# Design review: a minibinder for a Prevotella zinc beta ribbon protein

The target is a recombinase zinc beta ribbon domain-containing protein from Prevotella, and the sequence used may be just one domain of it. The site consists mostly of beta strands, with adjoining loops and a little helix, and mixes aromatic and aliphatic side chains with charged ones.

Target sequence: MELIEETNPIARKDYICDLCGRIISKGQRYRRQFIRDDSSEVWSFKGHEECCELTSIIDFSDYYEGVDCDAFEESIINYVQEYHQGAEDIIKVALQNRNYYGLVKMILAELKEKGIKHIKLIG

Starting binder, 93 residues: SSNTRVFAAGGKNKKPYSPAAKPYADELAEIIDASKEAIANGDKERLRELLAQLRALYETVDKLAKKSDDPDFYEALDLIEKTINRVQAALAQ

Predicted starting complex, target first:
């Protein structure tokens, strides 16, 4: 995998985040990567800035070719299962409703409030 | 400095360019590579040629983006614009 170019543009229309699967809204700044794979095929990555930021905090050292949507989704599930087991926990309820982008924002806020810059999840 | 992570388009969310946009994405990737090489070599004549190619590509893709709801054309426009800016900056040095 080779990064050809990375940009942080303002979305010209609604897109789908390749990490969380939720909408990147028109007018929202987002992360875009223009990528060449090992077969020389070009690909486009689009992600919420928050989703990309979470990948810098959660340890993905086992994914040395990059973080895909399956790994990202699994990490959110593992985080909630480990740290949010209460029946009325709003983060646990958000997972049950598959509100992954909302979950990313909530998880980031709590990690930043606690000053956590790196976390390894045991899945 | 933070390192740039390359996000894989793997699994069930792998997202290739649409067939309509793919030829333009392929051409743009070659032009970006050529511009990086020309910048590294200080080859201003090549950079002027690439700038002309980028401007022509922008005009073509802009017309297609106005006719289509395909997001891949808008992404190509953003990339072309950034590449034009990089080539122009190198020409000004």
């Amino acid at each position: 995998m080779e990064l050809i170019e990375e940009t942080n543009p303002i979305a010209r229309k609604d897109y789908i985040c390749d990490l969380c699967g939720r909408i990147i809204s028109k007018g929202q700044r987002y992360r875009r990567q223009f990528i060449r794979d090992d077969s020389s095929e070009v690909w486009s990555f689009k992600g919420h800035e928050e989703c990309c930021e979470l990948t810098s905090i959660i340890d993905f050292s086992d994914y040395y070719e990059g973080v895909d949507c399956d790994a990202f989704e699994e990490s959110i599930i593992n985080y909630v299962q480990e740290y949010h087991q209460g029946a009325e926990d709003i983060i646990k309820v958000a997972l049950q409703n598959r509100n992954y982008y909302g979950l990313v924002k909530m998880i980031l806020a709590e990690l930043k409030e606690k000053g956590i810059k790196h976390i390894k999840l045991i899945g | 400095s933070s390192n740039t992570r390359v996000f894989a388009a793997g699994g069930k969310n792998k997202k290739p360019y649409s067939p309509a946009a793919k030829p333009y994405a392929d051409e743009l990737a070659e032009i970006i590579d050529a511009s990086k090489e020309a910048i590294a070599n200080g080859d201003k004549e090549r950079l002027r040629e690439l700038l002309a190619q980028l401007r022509a590509l922008y005009e073509t893709v802009d017309k297609l983006a106005k006719k289509s709801d395909d997001p891949d054309f808008y992404e190509a426009l953003d990339l072309i614009e950034k590449t034009i800016n990089r080539v122009q900056a190198a020409l000004a040095q």

The binder meets the site with its long N-terminal loop, its first and third helices, and the loop leading into the third. All structures and binding effects here are computed, and only experiments could confirm them. Each variant makes one change to the incumbent, the best design so far, and is compared with it.

## 1. Lys36 to Ile

The binder's Lys36, in helix 1, hydrogen-bonds to the backbone of target Ile4. As for changing it to Ile, the binder ends up binding worse in the prediction, so the starting design stays.

Ile36 makes no steady contact with the target. A hydrocarbon side chain cannot donate a hydrogen bond, which likely explains the loss. A new bond from the backbone of binder Ala29 to target Arg36 apparently does not compensate.

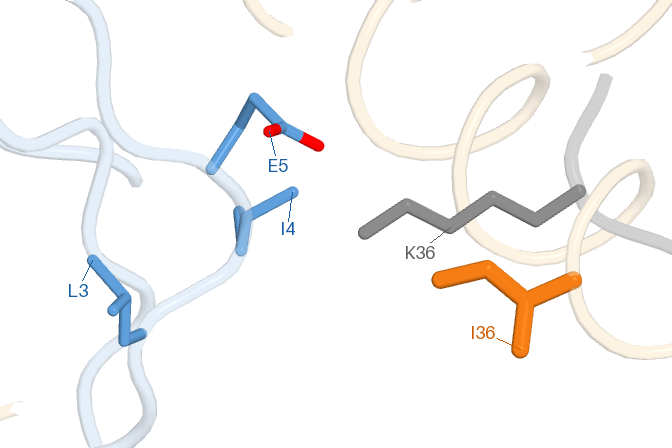
Binder Lys36 to Ile beside target Leu3, Ile4 and Glu5, with the old side chain gray, the new one orange and target residues blue. These views use one predicted model apiece and draw its polar contacts as dashes; a bond that most other predictions lack is treated as absent in the text.

## 2. Glu75 to Phe

In helix 3, the binder's Glu75 lies against target Arg32 and Lys46, forms salt bridges with both, and hydrogen-bonds to target Ser44. Probably, Glu75 to Phe leaves the binder holding the target about as tightly, by the computed estimate. The incumbent is unchanged.

Phe75 gives up the polar bonds and rests on target Arg32, Gln33, Phe34 and Ser44, while binder Asp72 picks up a salt bridge to Arg32. The ring's packing and this substitute charge pair may roughly repay what is lost.

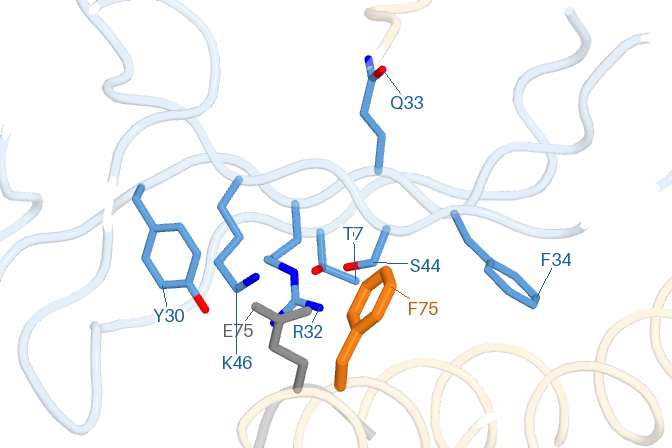
Binder Glu75 to Phe among target residues including Arg32, Phe34, Ser44 and Lys46.

## 3. Arg5 to Leu

The binder's Arg5, in the N-terminal loop, bonds through its backbone to target Gln33, hydrogen-bonds to the backbone of target Thr55, and touches target Val67. I'd call Arg5 to Leu neutral for predicted binding, and it is not kept.

Leu5 loses the Thr55 bond but retains the other contacts. This suggests that the position works through its main chain and the nonpolar part of its side chain, with little need for the charged tip.

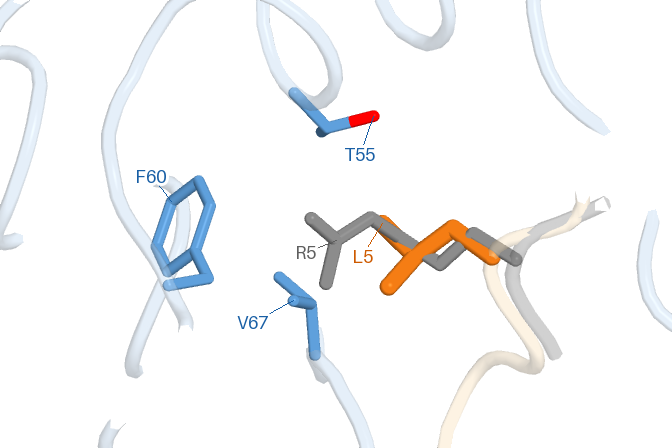
Binder Arg5 to Leu near target Thr55, Phe60 and Val67.

## 4. Leu79 to Ile

The binder's Leu79, in helix 3, sits against target Glu5, Arg32 and Phe34. Predicted binding after Leu79 to Ile is improved, tentatively, and this variant becomes the incumbent.

Ile79 stays on Arg32 and Phe34 but leaves Glu5. Contacts shift elsewhere too: binder Ala29 reaches target Val42, and binder Glu75 loses its salt bridge to target Arg32. The two side chains are equal in size, but Ile branches closer to the backbone, so the gain plausibly comes from a shape that seats the helices better.

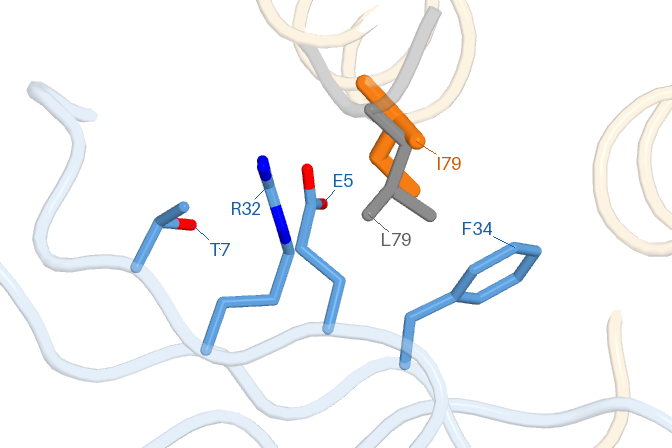
Binder Leu79 to Ile with target Glu5, Thr7, Arg32 and Phe34.

## 5. Ser2 to Asn

The binder's Ser2, near the tip of the N-terminal loop, has no lasting contact with the target. Variant Ser2 to Asn is annotated as affinity-lowering in the prediction, and Ser2 stays.

Asn2 makes no steady contact either. Distant contacts rearrange, including loss of the one between binder Ala29 and target Val42, but they offer no clear explanation.

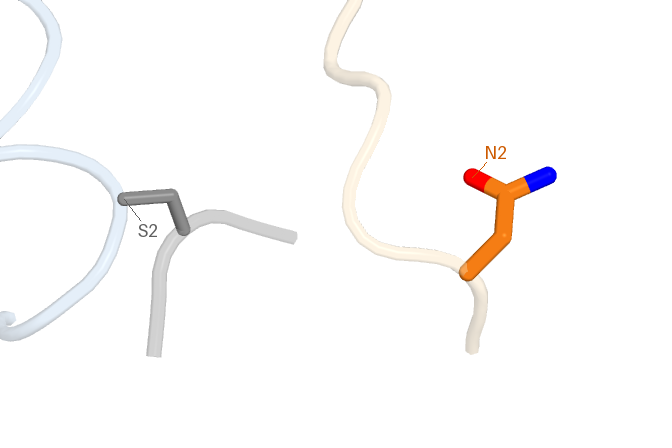
Binder Ser2 to Asn, with the old binder laid onto the new pose and no target residue close enough to draw.

## 6. Ala25 to Leu

In helix 1, the binder's Ala25 only grazes target Phe34 and Val42. Following Ala25 to Leu, the binder is expected to bind more tightly. The new incumbent carries both Leu25 and Ile79.

Leu25 packs against Phe34, with no contacts gained or lost elsewhere. The likely reason is that the longer nonpolar side chain spans a gap that a methyl group leaves open, shielding more of the aromatic ring from water.

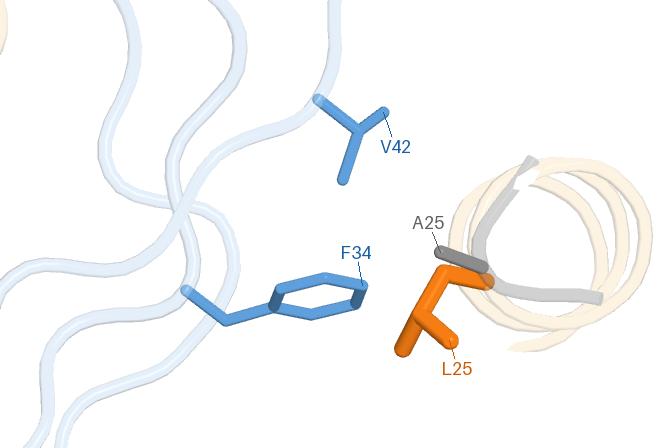
Binder Ala25 to Leu beside target Phe34 and Val42.

## 7. Glu75 to Asp

In the incumbent, binder Glu75 rests on target Arg32, hydrogen-bonds to target Ser44 and forms a salt bridge with target Lys46. As for shortening it to Asp, the binder ends up with weaker predicted binding, so Glu75 remains.

Asp75 preserves both polar bonds but no longer packs against Arg32. Glu and the tolerated Phe both make that contact, which suggests that reach matters more here than negative charge alone.

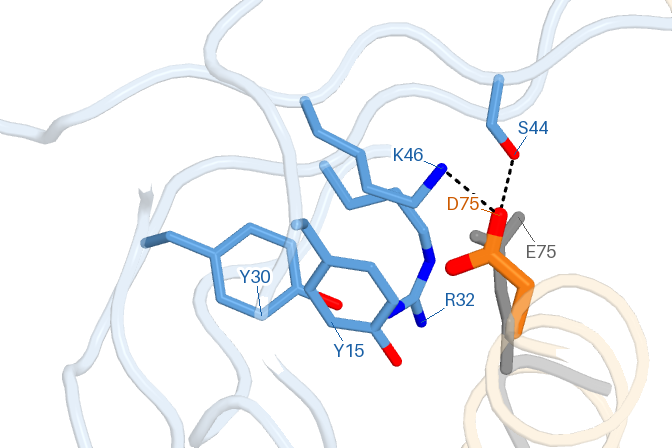
Binder Glu75 to Asp among target residues including Arg32, Ser44 and Lys46.

## 8. Lys36 to Arg

Binder Lys36 still donates its hydrogen bond to the backbone of target Ile4. Probably, Lys36 to Arg leaves modelled binding about as tight as before, and the incumbent stands.

The new Arg makes the same bond, although some contacts elsewhere lapse. Set beside the Ile variant, this suggests that the position needs a long hydrogen-bond donor, and that either basic residue serves.

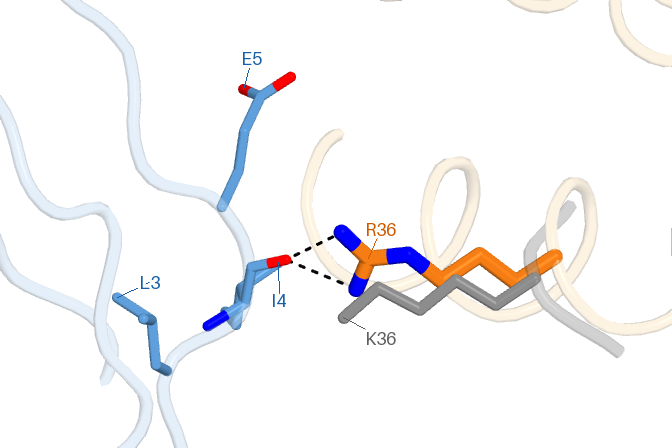
Binder Lys36 to Arg with target Leu3, Ile4 and Glu5.

## 9. Ala29 to Asp

The binder's Ala29, a turn along helix 1 from Leu25, nestles against target Phe34 and Val42. I'd call Ala29 to Asp a loser for predicted binding, by a large margin, and it is dropped.

Asp29 keeps those contacts, adds target Ile4 and forms a salt bridge with target Arg36. However, its carboxylate now sits among hydrophobic side chains. Stripping water from that charge probably costs far more than the salt bridge returns, and the added bulk may also crowd the site.

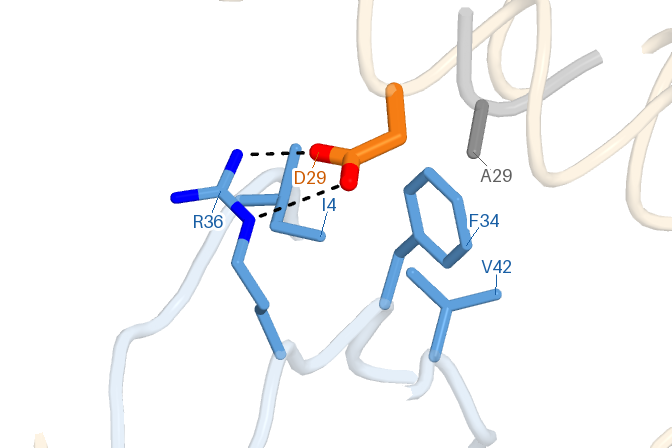
Binder Ala29 to Asp amid target Ile4, Phe34, Arg36 and Val42.

## 10. Asp26 to Ile

Binder Asp26, in helix 1, makes only glancing contact with target Val42. Computed binding after Asp26 to Ile is unchanged, tentatively, and Asp26 is retained.

Ile26 also just brushes Val42. The position seems to lie too far toward the rim of the interface for a hydrophobic side chain to bury useful surface.

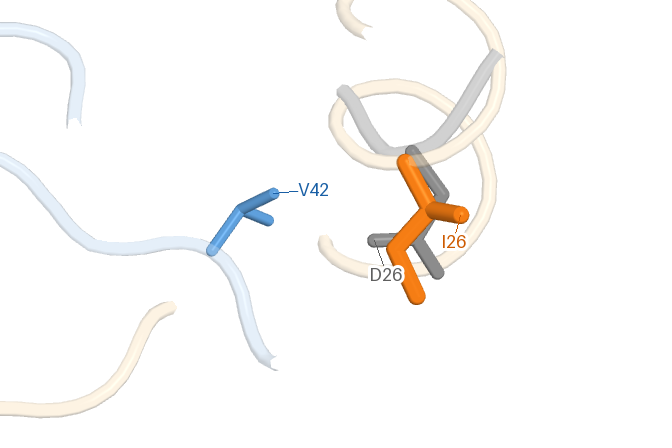
Binder Asp26 to Ile near target Val42.

## 11. Ile79 to Leu

Binder Ile79 lies against target Arg32 and Phe34, and Leu would restore the starting residue, now alongside Leu25. Variant Ile79 to Leu is annotated as lowering predicted affinity, so Ile79 stays.

Leu79 touches target Glu5 and Phe34 but leaves Arg32. Binder Lys82 regains its bonds to target Glu5 and Glu6, while binder Ala29 loses target Val42. Ile is thus favored with either Ala or Leu at binder position 25, which supports the inference that its shape suits this surface.

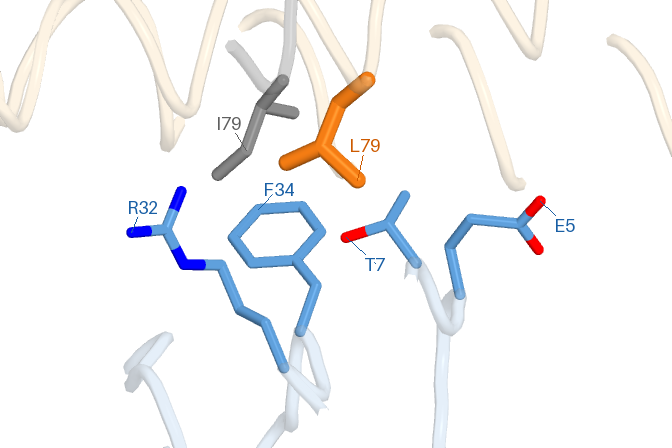
Binder Ile79 to Leu with target Glu5, Thr7, Arg32 and Phe34.

## 12. Ala29 to Ile

The methyl group of binder Ala29 contacts target Phe34 and Val42. Following Ala29 to Ile, the binder is predicted to bind less tightly, and the incumbent holds.

Ile29 touches both and also reaches target Ile4, while binder Ile32 loses its own contact with Ile4. Since both larger residues tried here fare worse, space is probably tight, with the charge on Asp adding a further penalty.

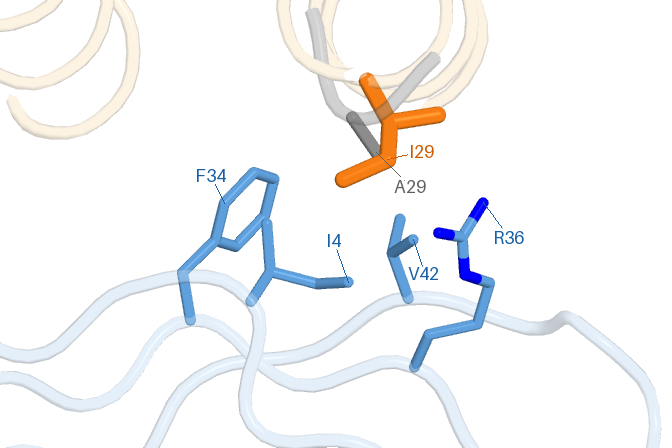
Binder Ala29 to Ile amid target Ile4, Phe34, Arg36 and Val42.

## 13. Thr4 to Lys

In the incumbent's N-terminal loop, Thr4 touches target Glu6 and hydrogen-bonds to it. As for Thr4 to Lys, the binder ends up binding about as well as before in the model, and the change is not adopted.

Lys4 finds no steady partner, despite the acidic residue nearby. The Glu6 bond appears dispensable, and it also vanishes in several variants that leave Thr4 untouched.

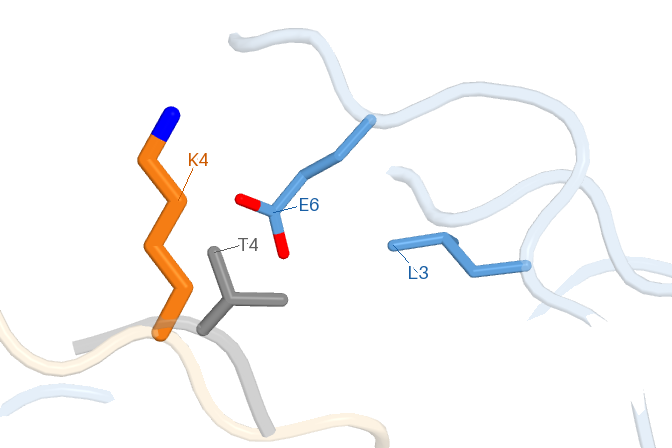
Binder Thr4 to Lys near target Leu3 and Glu6.

## 14. Leu25 to His

Binder Leu25 rests on the ring of target Phe34. Probably, Leu25 to His leaves the binder less tightly bound, according to the prediction, so Leu25 is kept.

His25 only skims target Arg32, Phe34 and Val42, and binder Tyr17 also loses its contact with Phe34. New hydrogen bonds form elsewhere, evidently without making up the difference. Taken with the Ala result, this suggests that the position needs both length and nonpolar character, which the flat, polar imidazole does not combine.

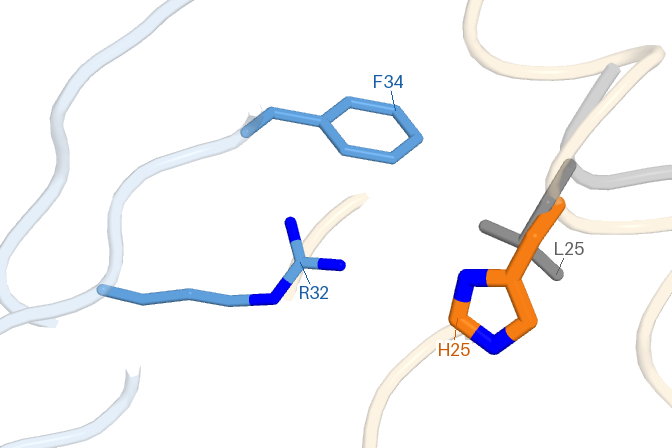
Binder Leu25 to His beside target Arg32 and Phe34.

## 15. Lys14 to Arg

Binder Lys14, in the N-terminal loop, lies on target Trp43 and forms a salt bridge with target Asp37. I'd call Lys14 to Arg neutral for expected binding, and the incumbent stays.

Arg14 reproduces both interactions. Either residue offers a long chain to lay against the indole and a positive end for the carboxylate, which likely makes them interchangeable here.

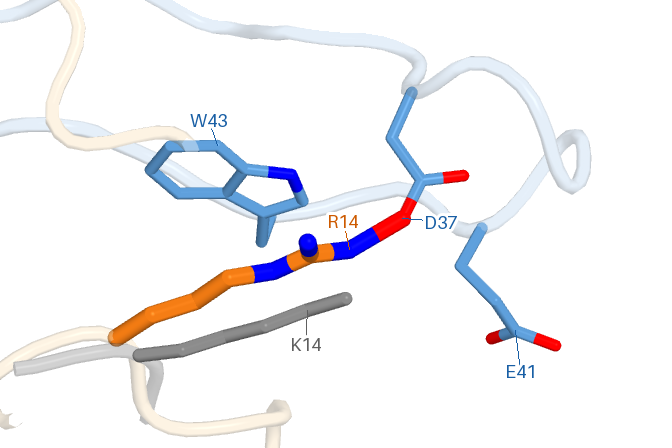
Binder Lys14 to Arg with target Asp37, Glu41 and Trp43.

## 16. Tyr74 to Ala

The binder's Tyr74, in helix 3, leans on target Arg12 and Lys13. Modelled binding after Tyr74 to Ala is unchanged, tentatively, and Tyr74 remains.

Ala74 keeps the Lys13 contact and loses Arg12. Packing a ring against these flexible, charged loop residues seems to contribute little.

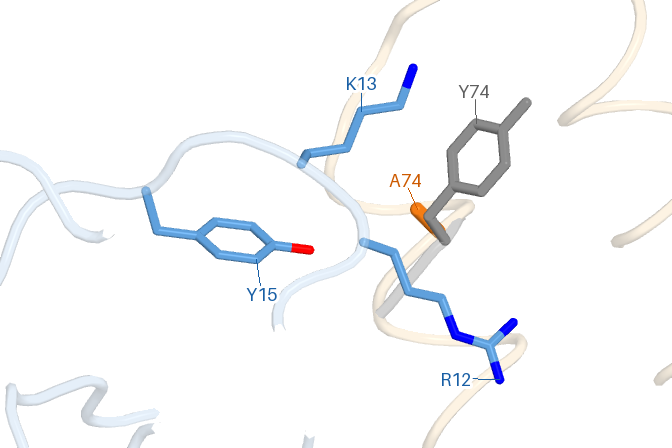
Binder Tyr74 to Ala near target Arg12, Lys13 and Tyr15.

## 17. Pro16 to Gly

Binder Pro16, in the N-terminal loop, touches target Trp43 in the starting design but has no steady contact in the incumbent. Variant Pro16 to Gly is annotated as affinity-preserving in the prediction, and it is not carried forward.

Gly16 makes only slight contact with Trp43. Gly allows much more backbone freedom than Pro, so the interface appears not to depend on rigidity at this position.

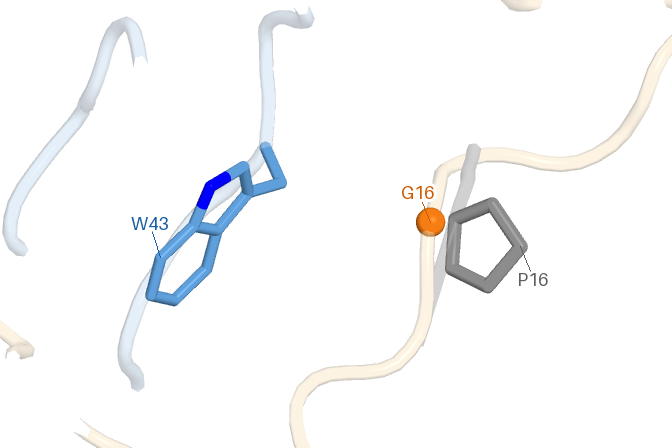
Binder Pro16 to Gly beside target Trp43.

## What the target wants from a binder

The best design carries Ala25 to Leu and Leu79 to Ile. Its predicted binding is far better than that of the starting design, and its interface is modelled with confidence.

Final binder: SSNTRVFAAGGKNKKPYSPAAKPYLDELAEIIDASKEAIANGDKERLRELLAQLRALYETVDKLAKKSDDPDFYEALDIIEKTINRVQAALAQ

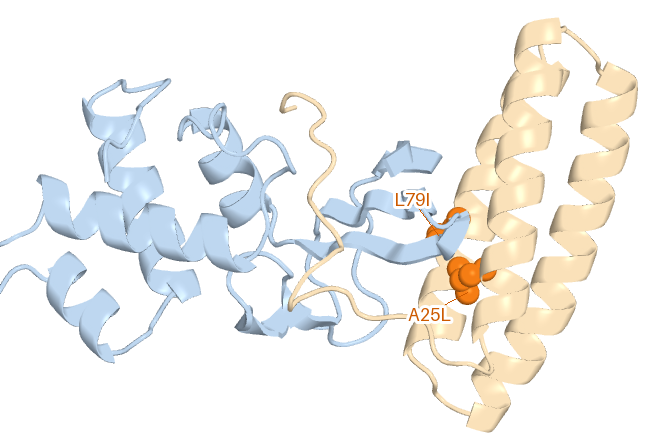
The whole final complex, with the target pale blue, the binder pale orange and the side chains that differ from the start shown as orange spheres.

The predictions favor a close nonpolar fit around target Phe34, which both retained changes touch. On the binder, that means Leu at 25 to reach the ring, a small Ala at 29 against Phe34 and Val42, and beta-branched Ile at 79 against Arg32 and Phe34. Binder Tyr17 and Ile32 also contact Phe34. In the N-terminal loop, Phe7 packs against target residues including Phe45 and Cys52, and backbone hydrogen bonds tie the loop to target Gln33 and Val67. Binder positions 7, 17 and 32 are untested, so their importance is inferred from the structure alone.

Around this core, the predictions favor Lys or Arg at binder position 36 to bond to the target's Ile4 backbone, and a side chain at 75 long enough to lie on target Arg32, such as Glu or Phe. Binder position 14 accepts Lys or Arg, and positions 4, 5, 16, 26 and 74 each tolerate the one replacement tried.

The changes to avoid in the binder, on these predictions, are added bulk and especially a negative charge at 29, His or Ala at 25, Leu at 79, Ile at 36 and Asp at 75. Asn at 2 is also disfavored, for no evident reason. Near target Phe34, matching shape and polarity appears to matter more than adding contacts.